Student: Let's study a binder against Cas2, a bacterial CRISPR-associated endoribonuclease. I'll give the sequences, then ask about the mutations in turn.
The target is MSTRGWYLVAYDVRDDARLRRTAKLLEGYGERVQYSVFRCHLSTREEEKLRWDLTRLLVKEDGWLIVPVCESCIKRLRKRDTRAAWPEDPPGHVII
The starting design, a 63-residue minibinder, is GEEEEEELEEERREALEFHEEFQEEIIIMIRHQFGNEEDAEKYIRQFVKIFGRQFERFLKRLN
How does it sit?

Tutor: It lays two helices on the target. On helix 1, the binder's F22, I26 and M29 cover a greasy patch that includes the target's V37, I74 and L77. On helix 2, Y43, F47 and I50 cover the strands around the target's L8, A10 and L65. Polar contacts sit around this core: the binder's R53 pairs with the target's D12, and Q33, near the end of helix 1, hydrogen-bonds to the backbone of C70. All of this, structures and binding effects alike, is inferred by computation, not observed in an experiment. This design is the first parent.

Student: Start with Q33W. The parent's Q33 also packs on the target's P68 and V69. Does binding to the target get worse or better with this variant?

Tutor: Most likely neither, so the parent stays. W33 is modelled against P68, V69 and C70 but loses the hydrogen bond to C70's backbone. Perhaps the broad aromatic surface makes up for that loss.

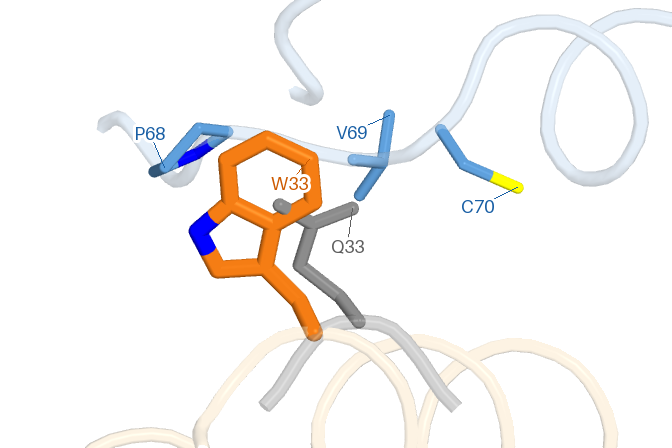
Close-up of Q33W, with the old side chain in gray, the new one in orange and the target's P68, V69 and C70 in blue. These views use one predicted model apiece and draw its polar contacts as dashes; the description keeps to bonds found in a majority of the models.

Student: Next is E11R/F34W. E11, on helix 1, has no steady contact, while F34, in the loop between the helices, packs on the target's V67 and P68. Does the variant gain or lose affinity compared with the parent?

Tutor: Neither; predicted affinity is conserved, and the parent stays. R11 still finds no steady partner. W34 keeps P68 and hydrogen-bonds to its backbone, but gives up V67. One aromatic replaces another, which may be why little changes.

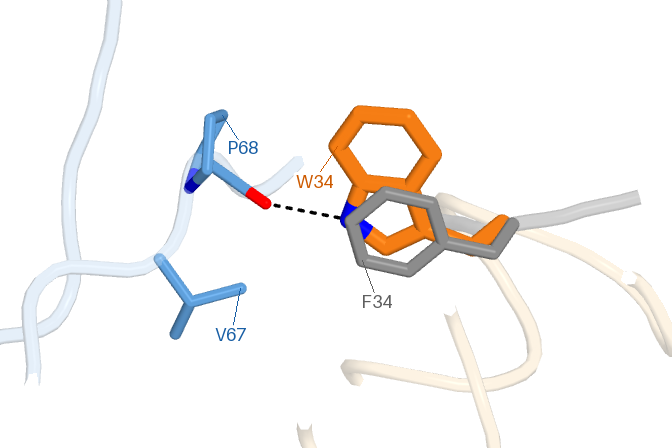
Close-up of F34W beside the target's V67 and P68.

Student: Now I26N/Q33I. I26 sits mid-helix on the target's L8 and L77, and Q33 has the contacts we described. Does this pair reduce the binder's affinity for the target?

Tutor: Yes, the prediction is a large reduction, and the parent stays. The model gives no trustworthy placement for the variant, so there are no new contacts to read. A polar asparagine is a poor match for L8 and L77, which may contribute, but the two mutations can't be separated.

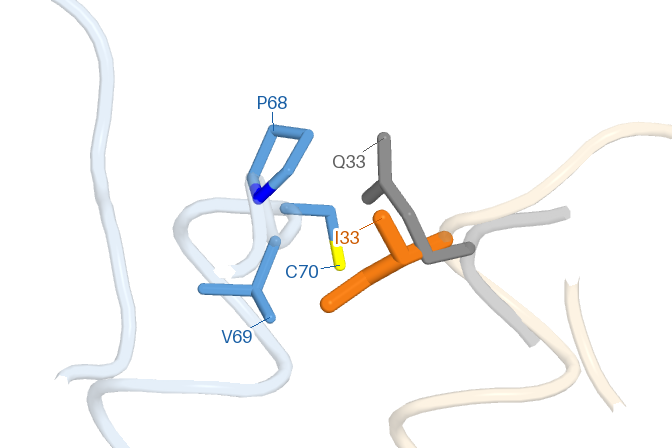
Close-up of Q33I, laid onto the earlier design's pose, near the target's P68, V69 and C70.

Student: What about E14D? E14 is on helix 1 and holds no steady target contact. Is binding worse or better?

Tutor: Neither, by the prediction, and the parent is unchanged. D14 has no steady contact either. The charge is the same and the side chain only slightly shorter, so a small effect seems reasonable.

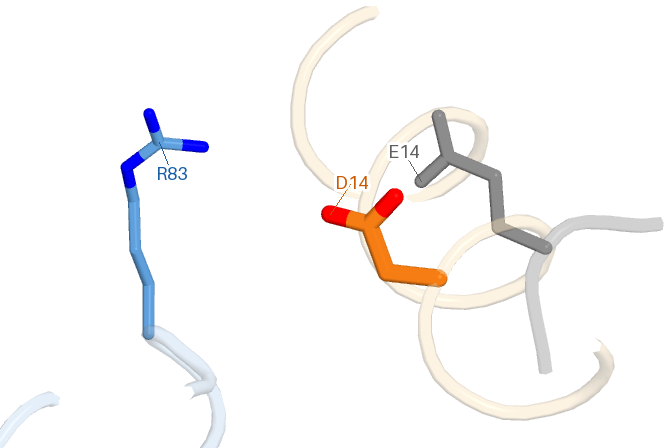
Close-up of E14D, with the target's R83 drawn.

Student: Back to position 33 with Q33S, again replacing the glutamine that touches P68, V69 and C70's backbone. Does this variant gain or lose affinity?

Tutor: It is predicted to gain affinity, and it becomes the new parent. S33 keeps V69 and the hydrogen bond to C70's backbone, but drops P68. A small polar side chain seems to suit this spot, though the contacts alone don't show why it should beat glutamine.

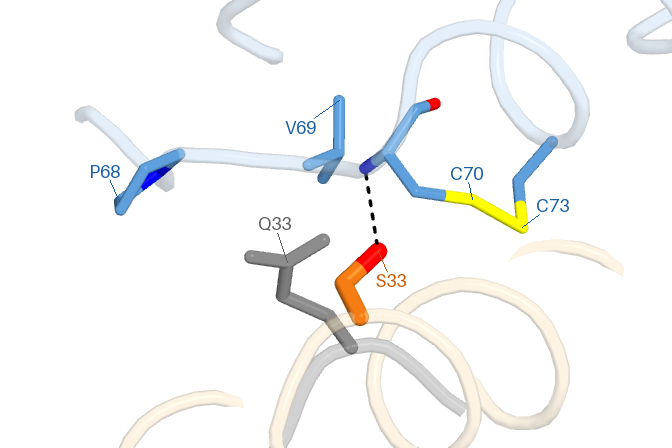
Close-up of Q33S near the target's P68, V69, C70 and C73.

Student: On helix 2, take Y43W/F47W. Y43 packs on the target's L65 and V67, and F47 on L8 and A10. Does the double mutation reduce affinity?

Tutor: Yes, by a large margin in the prediction, so the parent stays. Oddly, both tryptophans touch more: W43 adds I66 and P68, and W47 adds V37 and L65. Meanwhile the binder's F34 loses V67 and I50 loses D12. The added bulk may be disturbing its neighbours, but nothing here says which tryptophan matters more.

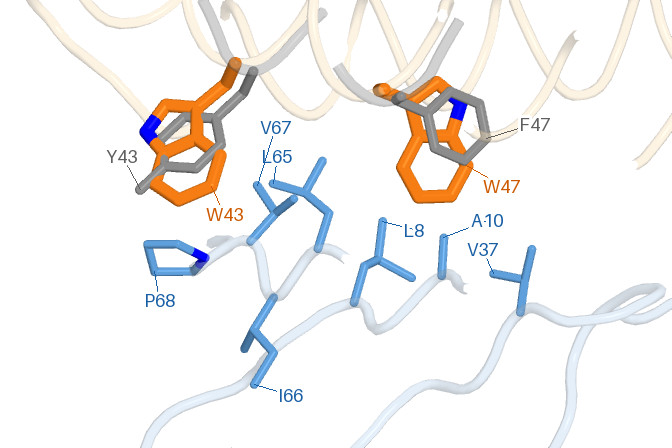
Close-up of Y43W and F47W over the target's L8, A10, V37, L65, I66, V67 and P68.

Student: Then H32F/F47L. H32 packs on the target's C73, and F47 is the same residue on L8 and A10. Worse or better?

Tutor: Worse, most likely, and by a lot; the parent stays. F32 still packs on C73, but L47 reaches only L65. Elsewhere, the binder's I50 loses G63, F51 loses Q34, and R57 loses its hydrogen bond to V13's backbone. Leucine is smaller than phenylalanine and may fill the patch less well, though H32F could share the blame.

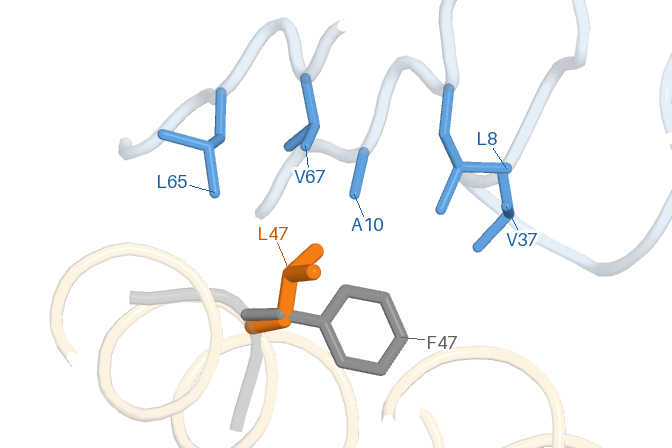
Close-up of F47L near the target's L8, A10, V37, L65 and V67.

Student: Consider F22E/Q46V. F22, on helix 1, packs on the target's Q34, V37 and L77, while Q46, on helix 2, packs on L65. How does affinity compare with the parent's?

Tutor: The variant is predicted to lose affinity, so the parent stays. E22 touches only Q34, whereas V46 keeps L65. The binder's H19 gains a hydrogen bond to Y35, but I26 lets go of L8. A charged glutamate is a poor partner for V37 and L77, a likely part of the loss.

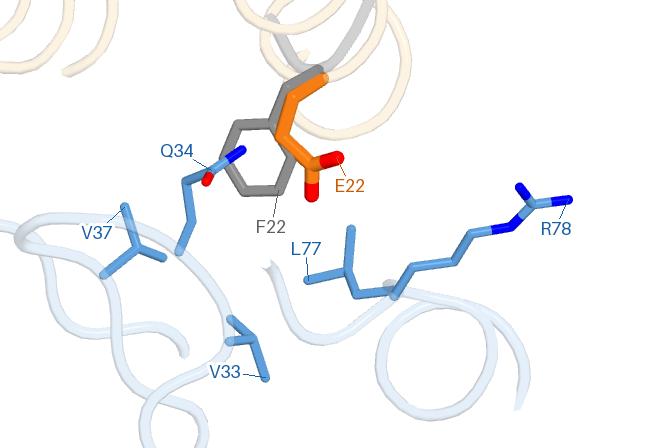
Close-up of F22E beside the target's V33, Q34, V37, L77 and R78.

Student: Now F55L/R57P, both on helix 2. F55 packs on the target's W86; R57 packs on R14 and hydrogen-bonds to V13's backbone. Is affinity reduced?

Tutor: Yes, the computed drop is large, and the parent stays. L55 still packs on W86, but P57 has no steady contact, and the binder's R61 loses its salt bridge with D16. Proline cannot replace arginine's hydrogen bond and tends to disrupt helices, so it is the likelier culprit, though this isn't isolated.

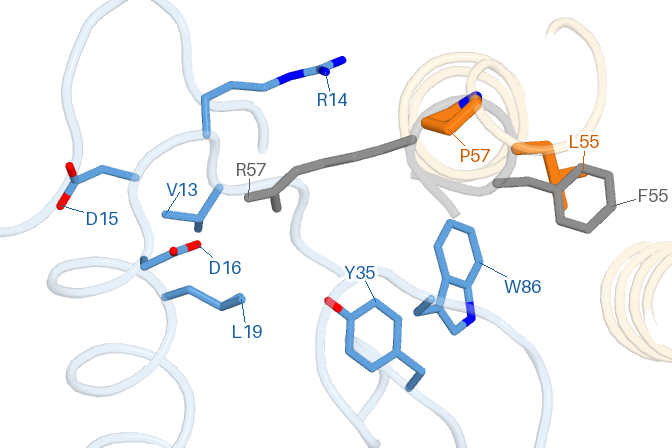
Close-up of F55L and R57P, with the target's V13, R14, D15, D16, L19, Y35 and W86.

Student: How about A15S/F47M? A15, on helix 1, has no steady contact, and F47 packs on the target's L8 and A10. Does binding get worse or better?

Tutor: Much worse, according to the prediction, so the parent stays. S15 still touches nothing steadily. M47 keeps A10 and picks up L65 but loses L8, while the binder's I50 loses D12 and G63, and F51 loses Q34. Methionine is greasy but not aromatic, and that may be what this position misses.

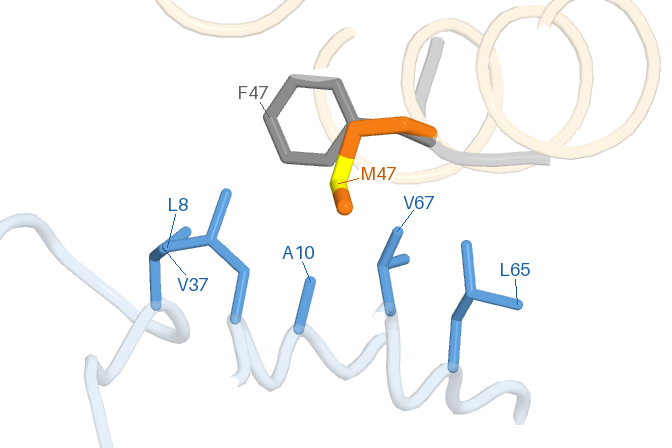
Close-up of F47M near the target's L8, A10, V37, L65 and V67.

Student: Try S33G/R61Y. S33 packs on the target's V69 and hydrogen-bonds to C70's backbone; R61, late in helix 2, forms a salt bridge with D16. Gain or loss?

Tutor: A loss of affinity is expected, and the parent stays. G33 has no steady contact, and Y61 only grazes P87. The binder's E14 gains a salt bridge with R83. Glycine has no side chain to hydrogen-bond and tyrosine no positive charge for D16, so either mutation could contribute.

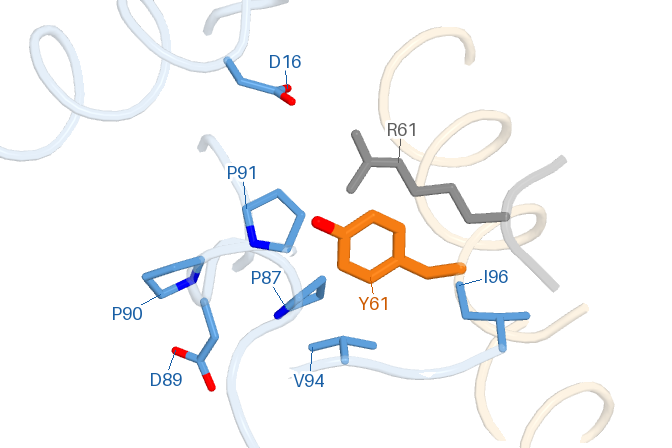
Close-up of R61Y, with the target's D16, P87, D89, P90, P91, V94 and I96.

Student: Next, F34Y/Q54R. The loop's F34 packs on the target's V67 and P68, and Q54, on helix 2, packs on D12. Does this reduce affinity?

Tutor: No, the prediction leaves it as it is, and the parent stays. Y34 keeps P68 and hydrogen-bonds to its backbone, but loses V67. R54 keeps D12 and adds Y35 and S36, with a hydrogen bond to S36. Why these extra contacts bring no gain isn't clear from the model.

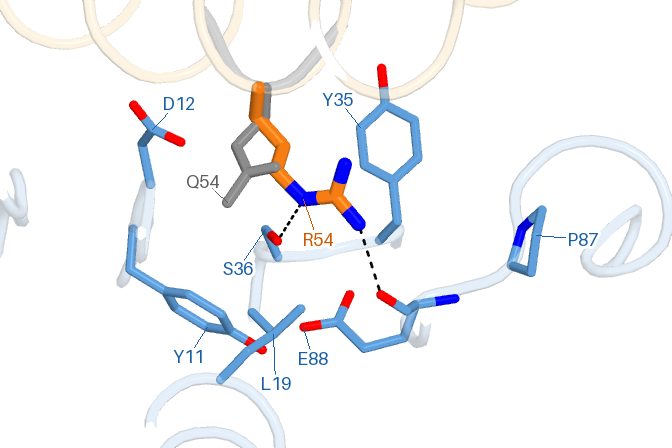
Close-up of Q54R near the target's Y11, D12, L19, Y35, S36, P87 and E88.

Student: Then E11I/F58M. E11 brushes the target's R83 and A84, and F58, on helix 2, packs on W86 and P87. Worse or better?

Tutor: Better, most likely, and this variant becomes the new parent. I11 has no steady contact. M58 keeps W86 and trades P87 for Y35; elsewhere the binder's H19 gains a hydrogen bond to Y35, and F22 reaches R80. Flexible, greasy methionine may suit those aromatic rings, but the pair shares the credit.

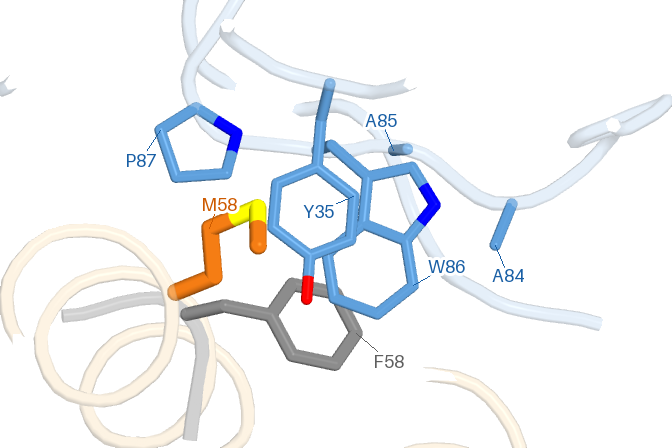
Close-up of F58M beside the target's Y35, A84, A85, W86 and P87.

Student: Position 33 again, with S33K. The serine packs on the target's V69 and hydrogen-bonds to C70's backbone. How does the variant's affinity compare?

Tutor: It is predicted to lose affinity, so the parent stays. K33 packs on P68 and V69 but loses the hydrogen bond to C70's backbone, and the binder's F22 loses R80. Lysine's positive charge finds no acidic partner among these contacts, a plausible reason.

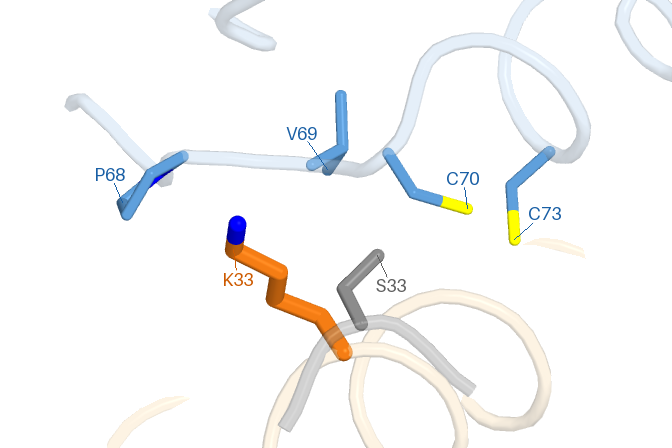
Close-up of S33K near the target's P68, V69, C70 and C73.

Student: What of F55M? In this parent, F55 packs on the target's Y35. Does the mutation reduce affinity?

Tutor: Yes, a reduction is predicted, and the parent stays. M55 has no steady contact, and the binder's Q54 loses its hydrogen bond to S36. Here the mutation stands alone, so losing the aromatic ring that met Y35 is the likely cause.

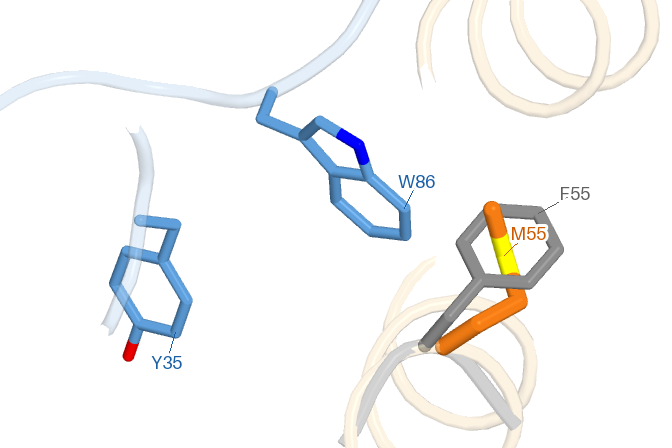
Close-up of F55M beside the target's Y35 and W86.

Student: And G1S/F18D? G1, at the binder's start, has no steady contact, and F18, on helix 1, packs on the target's T82. Worse or better?

Tutor: Better, by the prediction, and it becomes the parent. S1 still touches nothing steadily, while D18 forms a salt bridge with R80 and a hydrogen bond to Q34. Opposite charges meeting at R80 are the likely reason, though G1S was never tested apart.

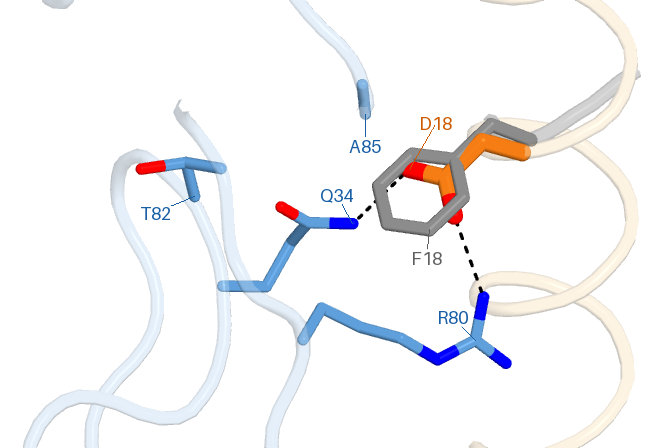
Close-up of F18D near the target's Q34, R80, T82 and A85.

Student: So where does that leave us?

Tutor: That last parent is the best design overall, predicted to bind far better than the start. It carries G1S, E11I, F18D, Q33S and F58M.
The final sequence is SEEEEEELEEIRREALEDHEEFQEEIIIMIRHSFGNEEDAEKYIRQFVKIFGRQFERMLKRLN

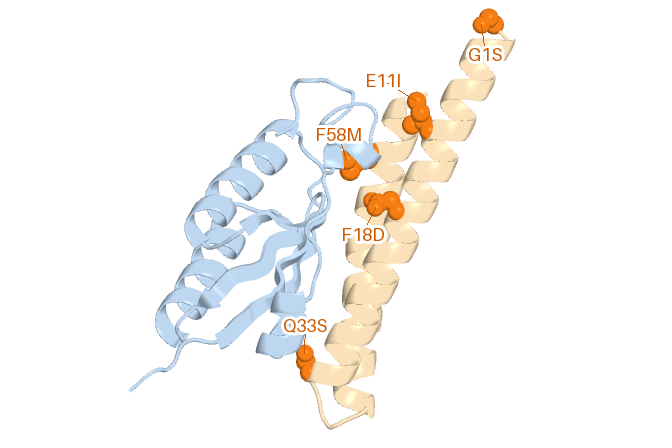
The whole final complex, with the target in pale blue, the binder in pale orange and the side chains that differ from the start as orange spheres.

Student: What does this target want from a binder, then?

Tutor: The predictions favor a greasy core with charges placed around it. F22, I26 and M29 on helix 1, and Y43, F47 and I50 on helix 2, carry that core. Keep phenylalanine at 47: tryptophan, leucine and methionine all came out far worse, though always alongside another mutation. Avoid polar or charged residues at 22 and 26, with the same caution. Keep an aromatic at 55, where methionine alone costs affinity; at 58, methionine is acceptable. In the loop, position 34 seems to tolerate any of the three large aromatics.

Around the core, match charges. Acidic residues at 18, 21 and 25 suit the target's R78 and R80, while arginines at 53 and 61 suit D12 and D16. Keep R57 for V13's backbone, and avoid proline there. At 33, favor a small polar side chain such as serine, which can reach C70's backbone; lysine is predicted to be worse, and glycine is doubtful. And don't simply count contacts: the double tryptophan variant gained several and still fared far worse.